# Side-chain replacements in a minibinder against a DUF296 protein

The target is a DUF296 domain-containing protein from Pseudomonadota.

Target sequence: MVLRQGDDVFARLEAVMRDEAIPAAIISGFGFVGKATFGFFDYETKQYRPKTMTDLELTNLTGTLAWKDGEPAPHLHGTAGDDSFRTFGGHLLALEVGRGSLEINVLLIPTRLERAIDPDIGANVLQL

Starting binder sequence: NNDDYNIVFTYAGSIEQVIREIEKLFRRFEEAKARGMSEEEFEQFLRELRILLRMLIYLIKQQQ

A model of the two together, with the target as the first chain:
């Protein structure tokens, strides 16, 4: 999967999941970032604390494609560097492709996977 | 057609696993048909069947 500048990575993955009826997948990728929103999970509030960054190079994108309540539920983490080679990373809430491209390998799994909020943690976890 | 997404899939799992998922899909299809299946539900069934058949074909070809 090759995405171009300005593409919304989550929206493109969700569209592919619906159109191809993907049961589940493993994701691996890298590429250029125009804008990324990372989230750090706060166990007391059970919410992500967001941080938006621009103009990065994504050195690693990993995660799963699964479903929640009949809707696509991509769950992605990433690591990216800036123009000073500082490294940032974590859970991704949003990802927009920067100047150039972003490449994603999609490894399909035949069993449909579901996510749900774990009542003890408050995070959206795979139900195996 | 995944050409619209500029995408090539790779596939994991076993032939047996894919066959089991196809069998589960047909059981859900029979249940939906008994309840009165809508055109949209039938289109979704066909999409789910198509991706599983593509996985099966790929995995069979890899057994050389």
């Amino acid at each position: 999967m090759v995405l171009r500048q300005g593409d919304d990575v989550f929206a493109r993955l969700e569209a592919v999941m619906r159109d191809e009826a993907i049961p589940a997948a493993i994701i691996s990728g890298f590429g250029f970032v125009g804008k990324a929103t990372f989230g750090f999970f706060d166990y007391e509030t059970k919410q992500y604390r967001p941080k938006t960054m621009t103009d990065l190079e994504l050195t690693n994108l990993t995660g799963t494609l699964a479903w929640k309540d009949g809707e696509p539920a991509p769950h992605l983490h990433g690591t990216a560097g800036d123009d000073s080679f500082r490294t940032f990373g974590g859970h991704l809430l949003a990802l927009e492709v920067g100047r150039g491209s972003l490449e994603i390998n999609v490894l399909l799994i035949p069993t449909r996977l579901e996510r749900a909020i774990d009542p003890d943690i408050g995070a959206n976890v795979l139900q195996l | 057609n995944n050409d619209d997404y500029n995408i090539v899939f790779t596939y994991a799992g076993s032939i047996e696993q894919v066959i089991r998922e196809i069998e589960k899909l047909f059981r859900r299809f029979e249940e939906a048909k008994a309840r009165g299946m809508s055109e949209e539900e039938f289109e979704q069934f066909l999409r789910e069947l198509r991706i599983l058949l593509r996985m099966l074909i790929y995995l069979i070809k890899q057994q050389q």

All structures and binding effects here are computed, so experiments could tell a different story.

## 1. Y5M + E21L + L52E

In the starting binder, our first reference, loop residue Y5 rests against target A15, V16 and D19 and hydrogen-bonds to D19. Binder E21, in helix 1, contacts target P110 and hydrogen-bonds to T111, while binder L52, in helix 2, also meets P110.

The variant comes out far behind in the prediction and is dropped. It cannot be placed reliably on the target, and the loss cannot be assigned to any one replacement.

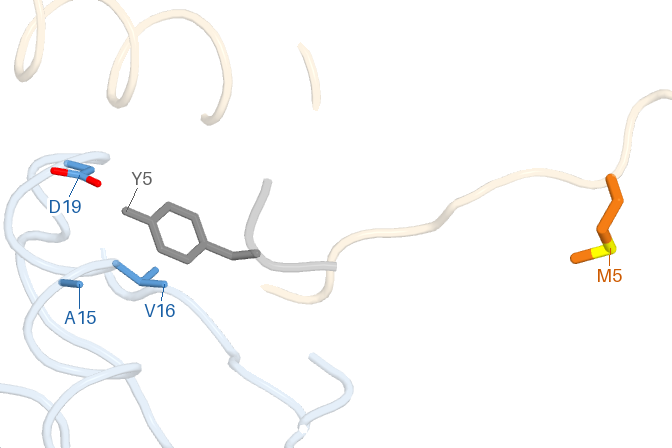
Y5M laid onto the reference pose, with the old side chain gray, the new one orange and target A15, V16 and D19 blue. The close-ups each come from a single predicted structure, whose polar contacts are dashed; the description keeps to bonds found in a majority of the models.

## 2. Y11V

Binder Y11 lies against target L108, between two loop residues whose backbones hydrogen-bond to that target strand.

Computed binding goes up sharply, and this variant becomes the reference. V11 only grazes target L107 and L108. Nearby, binder I7 trades target V106 for V16, Y5 stops packing against target D19, and N6 loses its backbone hydrogen bond to target V2. These contacts do not explain the gain. Possibly valine, being β-branched, favors the extended backbone needed to pair with a strand.

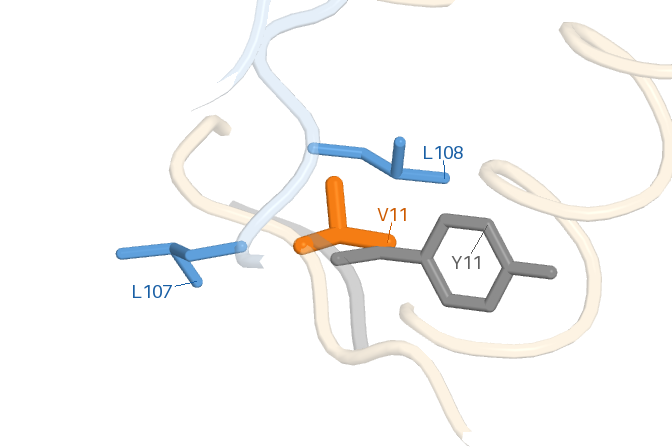
Y11V beside target L107 and L108.

## 3. F9L + Q44K + L52Q

F9 in the binder loop contacts target L108. In helix 2, Q44 and L52 brush target A21 and P110, respectively.

The calculation strongly disfavors this combination, so the reference stands. L9 still meets L108, K44 has no lasting contact, and Q52 hydrogen-bonds to the backbone of P110. Binder T10, however, loses its backbone hydrogen bond to target V106. Frayed strand pairing may be the cost, though which replacement causes it is unclear.

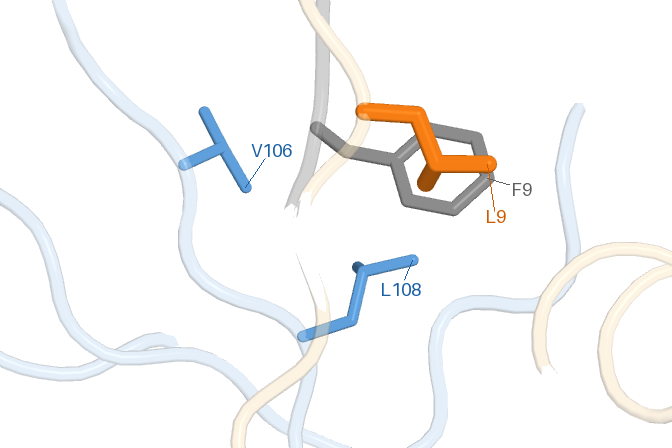
F9L with target V106 and L108.

## 4. E48Y + I51L + L52F

All three positions lie in binder helix 2. I51 sits against target L108, while E48 and L52 lightly touch target A21 and P110, respectively.

The predicted effect is strongly negative, and none of the replacements is kept. No dependable bound arrangement emerges. Two added aromatic rings and a reshaped side chain at position 51 might fit poorly on this helix face, but their effects cannot be separated.

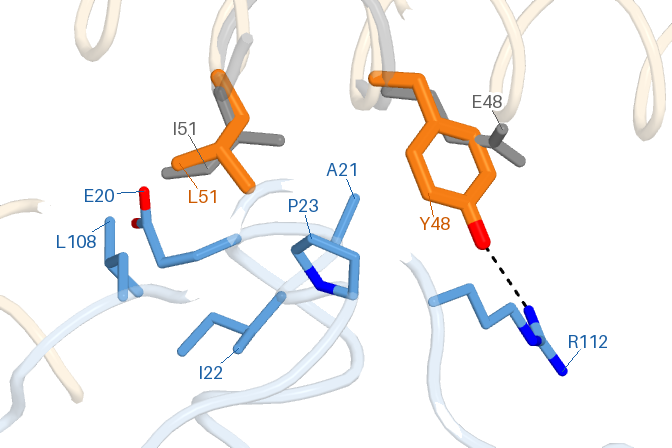
I51L and E48Y near target E20, A21, I22, P23, L108 and R112.

## 5. D3S

D3, in the loop near the binder's N-terminus, makes no stable contact with the target.

Computed binding is essentially unchanged, and the reference stays. S3 finds no partner either, which suggests that the charge here matters little.

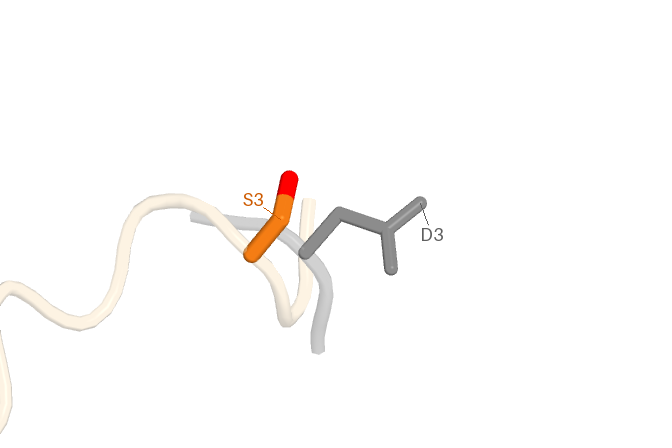
D3S, with no target residue close enough to draw.

## 6. D3S + T10E + S14T

Of these binder loop residues, only T10 engages the target steadily, through backbone hydrogen bonds to V106 and L108.

This variant comes out ahead in the prediction, and all three replacements enter the reference. E10 keeps both backbone bonds, while S3 and T14 have no lasting contacts. Since D3S alone is neutral, T10E or S14T probably contributes, but the contacts do not reveal how.

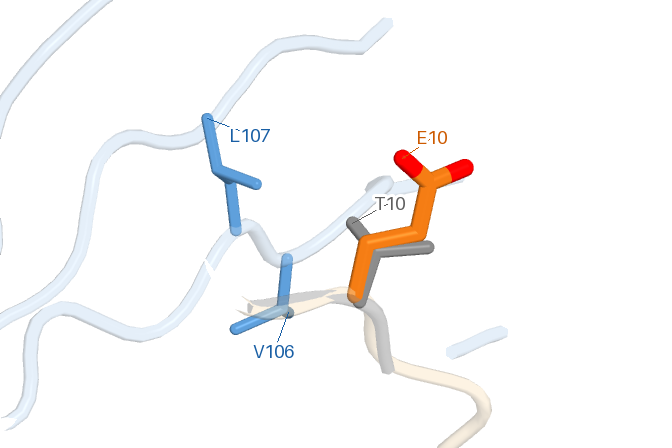
T10E alongside target V106 and L107.

## 7. R47W

R47, in binder helix 2, skims target R18, D19, E20 and A21, at the end of a helix.

Computed binding goes down steeply, so arginine stays. The variant has no reliable placement on the target. Arginine may complement the acidic D19 and E20 even without close contact, whereas tryptophan removes the charge and adds a rigid ring that may not fit.

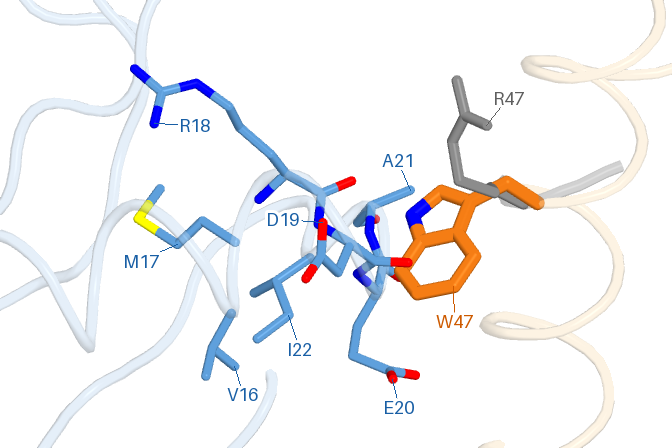
R47W laid onto the reference pose, near target residues V16 through I22.

## 8. E10I + R27K + A32R

Binder E10 pairs through its backbone with target V106 and L108. R27 and A32, in binder helix 1, have no persistent target contacts.

The set is heavily disfavored by the calculation and is discarded. I10 gains contact with target L107 and keeps the backbone bond to L108, but loses the one to V106. Elsewhere, binder Y5 gains a hydrogen bond to target R12, and I51 reaches target A21. As in variant 3, weakened strand pairing may outweigh new contacts, although the helix replacements could also matter.

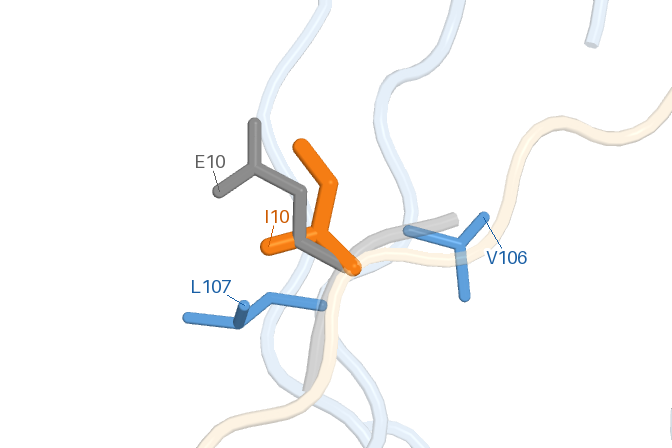
E10I next to target V106 and L107.

## 9. Y5E + L52M + R54K

Binder Y5 lies against target R12, A15 and V16 and hydrogen-bonds to D19. In helix 2, L52 grazes target P110 and R54 forms a salt bridge with target E20.

The prediction comes out about level, leaving the reference in place. E5 loses the tyrosine's contacts, M52 brushes target P23 and P110, and K54 keeps the salt bridge. Binder I51 also picks up target A21. The Y5 contacts therefore seem dispensable, unless the other changes compensate.

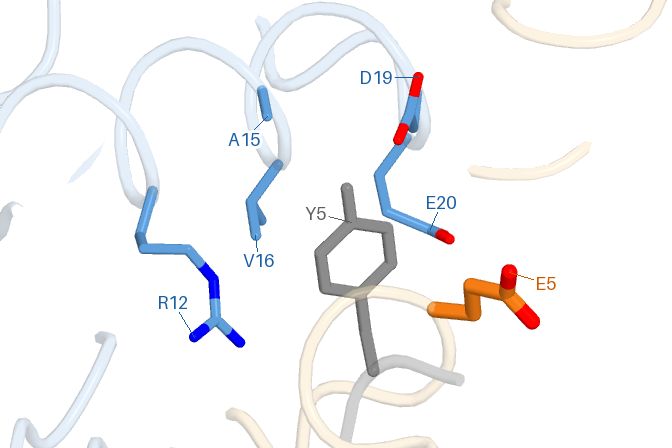
Y5E with target R12, A15, V16, D19 and E20.

## 10. R54K

This time binder R54, the salt-bridge partner of target E20, is replaced alone.

The predicted effect is neutral, and the reference keeps arginine. K54 makes the same bridge, suggesting that either positively charged side chain serves here.

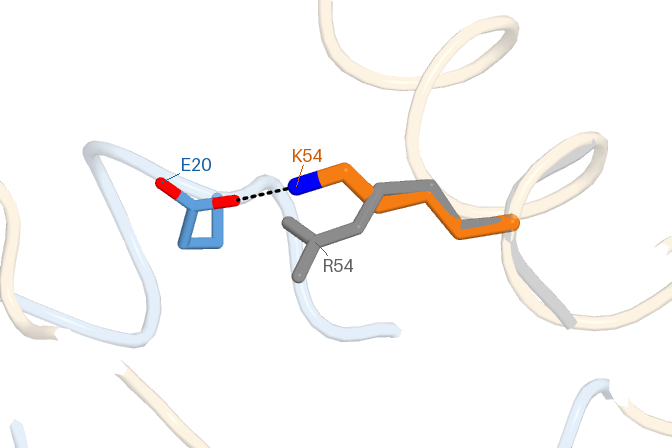
R54K opposite target E20.

## 11. V11Y

Binder V11, in light contact with target L107 and L108, reverts to the starting tyrosine.

The reversion falls far behind in the prediction, so valine remains. Y11 rests on L108 again, binder I7 gains target M1, and binder F9 gains target V16 and E20. More contact thus accompanies weaker predicted binding. This agrees with variant 2 and supports the idea that position 11 acts through the loop's conformation.

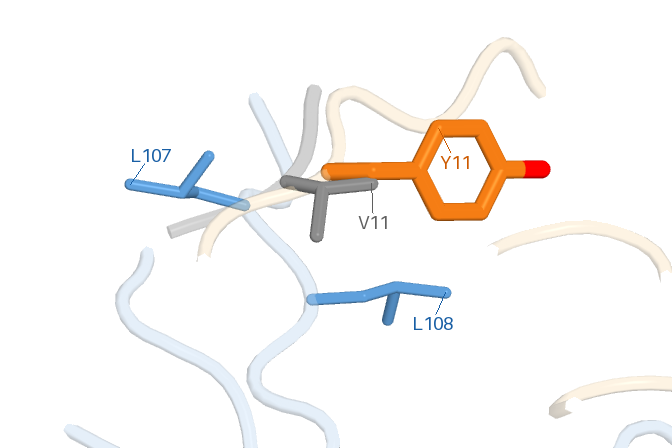
V11Y beside target L107 and L108.

## 12. I7L

I7, in the binder loop, leans on target V16.

The predicted effect is positive, and this variant becomes the reference. L7 retains V16 and also reaches target E20, I22 and V106. Leucine is the same size as isoleucine but branches farther from the backbone, which probably helps it fill this largely nonpolar patch between the target's helix and strand.

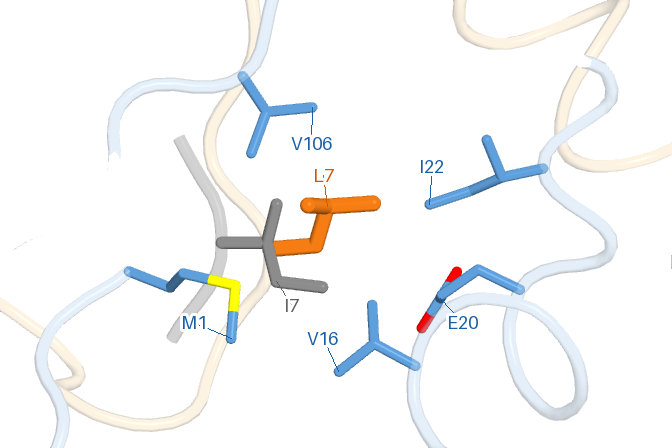
I7L among target M1, V16, E20, I22 and V106.

## 13. F9Y

The ring of binder F9 now lies against target V106 and L108.

Computed binding goes down, and phenylalanine is retained. Y9 touches the same two residues, so the contacts offer no explanation. One possibility is that the added hydroxyl is partly shielded from water without gaining a hydrogen-bond partner.

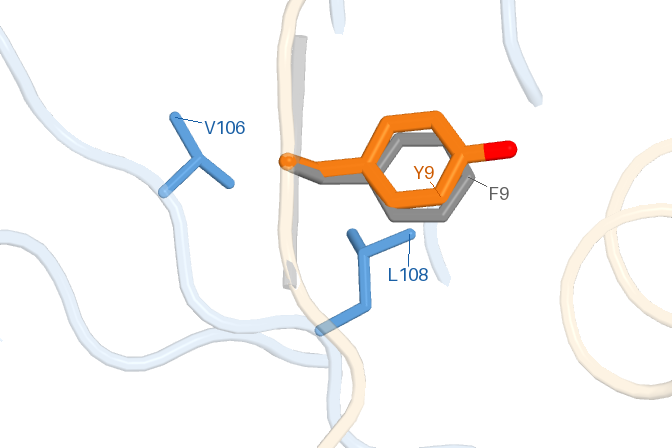
F9Y against target V106 and L108.

## 14. D4E + V11S + Q44E

In the binder loop, D4 has no stable target contact and V11 brushes target L107 and L108. Q44, in helix 2, just reaches target A21.

The calculation disfavors this variant by a wide margin, and it is set aside. The replaced positions keep much the same contacts, and binder L52 settles onto target P110. Serine is more polar than valine and less inclined to form a strand, which could explain the loss, but the two glutamates may share responsibility.

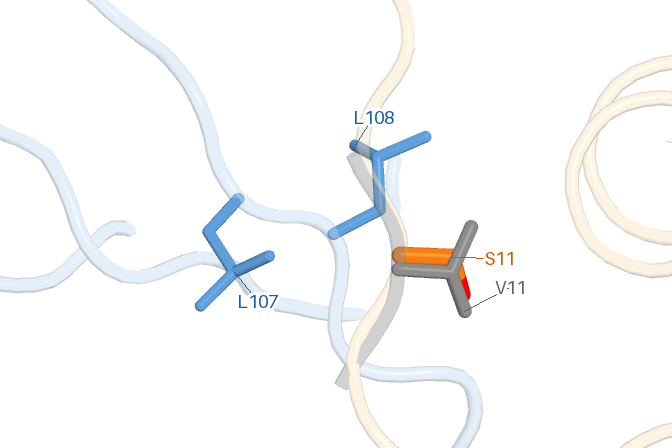
V11S near target L107 and L108.

## 15. E48W

E48, in binder helix 2, makes only glancing contact with target A21.

Tryptophan comes out behind in the prediction and is not carried forward. W48 presses against A21, while binder I51 gains target P23 and L52 gains target P110. The added packing does not account for the decline; a bulky ring may be awkward to accommodate here.

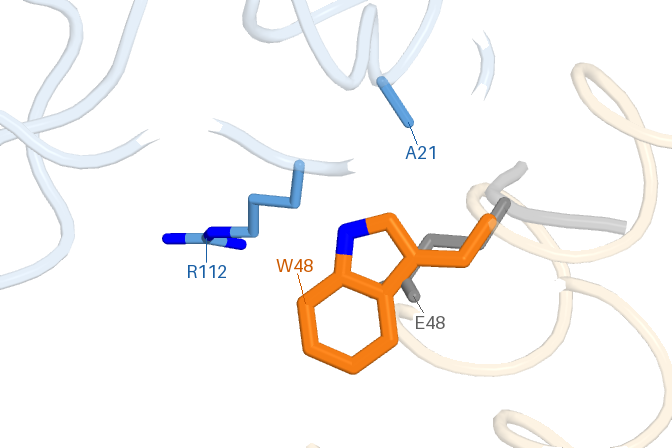
E48W with target A21 and R112.

## 16. E21Y

Binder E21, in helix 1, sits against target loop residues P110 and T111 and hydrogen-bonds to T111.

The predicted effect is large and negative, so glutamate stays. Y21 still touches T111, but both the hydrogen bond and the P110 contact disappear. The flexible glutamate probably places a hydrogen-bond acceptor where the stiff ring cannot. Removing this carboxylate may also have contributed to the outcome of variant 1.

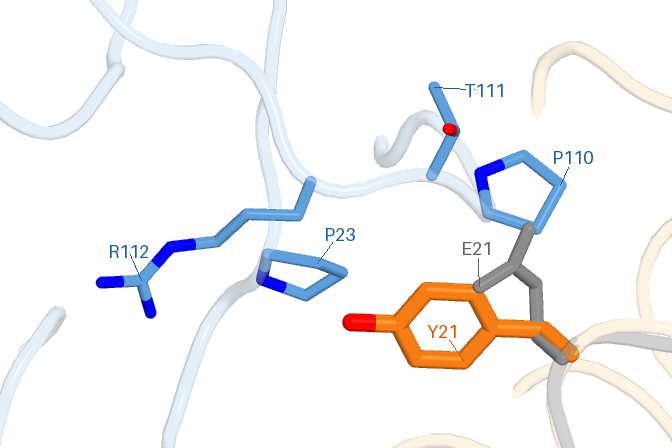
E21Y near target P23, P110, T111 and R112.

## 17. M55Q

From binder helix 2, M55 reaches into a nonpolar patch formed by target P23, L108 and P110.

Computed binding drops substantially, and the reference is unchanged. Q55 keeps L108 and P110 but loses P23. Although similar in length to methionine, glutamine ends in a polar amide that is probably costly to bury among these side chains.

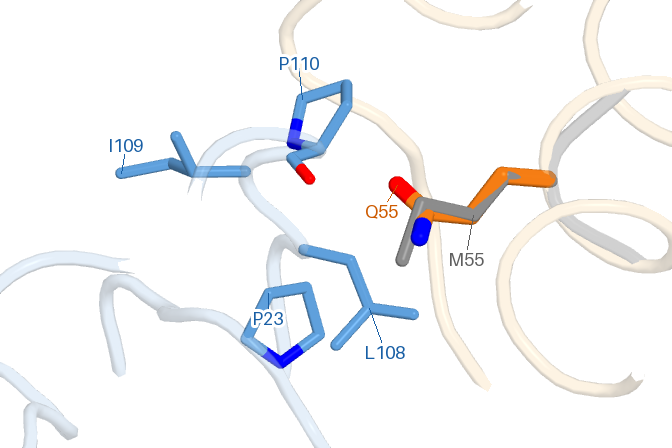
M55Q with target P23, L108, I109 and P110.

## 18. L7I + E10Q + E43K

Binder L7 contacts target V16, E20, I22 and V106, and E10 pairs with the backbone of target V106 and L108. E43, in binder helix 2, has no steady partner on the target.

The variant is disfavored by the calculation and is not adopted. Q10 preserves both backbone bonds and K43 stays unengaged, but I7 retreats to V16 alone and binder F9 loses target V106. Given variant 12, L7I is the likeliest cause, though the charge changes are not tested separately.

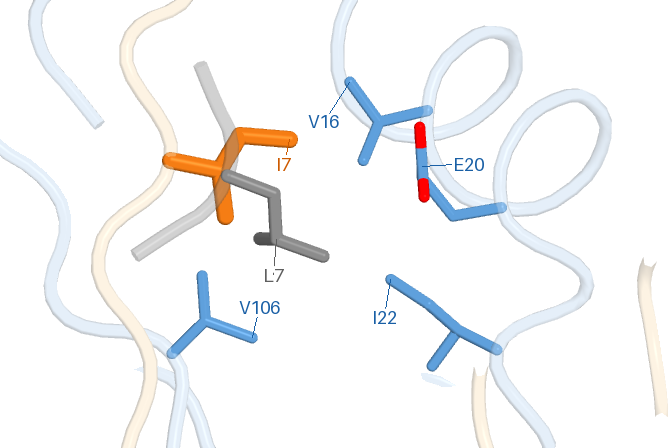
L7I among target V16, E20, I22 and V106.

## The resulting design and what the target favors

The best design is variant 12, which carries D3S + I7L + T10E + Y11V + S14T. It comes out far ahead of the start in the prediction, and its interface is modelled with confidence.

Final binder sequence: NNSDYNLVFEVAGTIEQVIREIEKLFRRFEEAKARGMSEEEFEQFLRELRILLRMLIYLIKQQQ

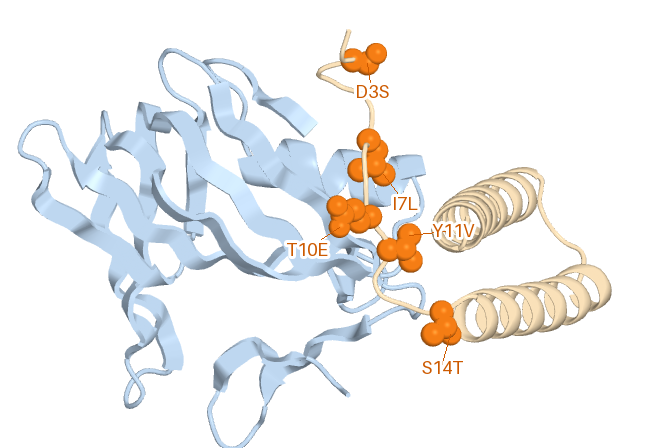
The final complex, with the target pale blue, the binder pale orange and side chains that differ from the start as orange spheres.

The predictions favor a binder loop that pairs with target strand V106–L108 through the backbones of binder positions 10 and 12. In that loop they prefer leucine to isoleucine at 7, phenylalanine to tyrosine at 9 and, strongly, valine to tyrosine at 11. Glutamate at 10 is compatible with the pairing, though its own contribution is unresolved.

On the binder helices, the favored design has V18 against target P110, a glutamate at 21 to hydrogen-bond with target T111, and nonpolar I51 and M55 against target L108, with M55 also covering P23 and P110. Positive side chains face the acidic end of the target helix: binder R47 lies close by, while R50 and R54 form salt bridges to target E20, and lysine serves about as well at 54.

The calculations argue against large aromatic residues at binder positions 11, 21, 47 and 48, a polar amide at 55, and changes that loosen the backbone pairing, even when they add contacts elsewhere.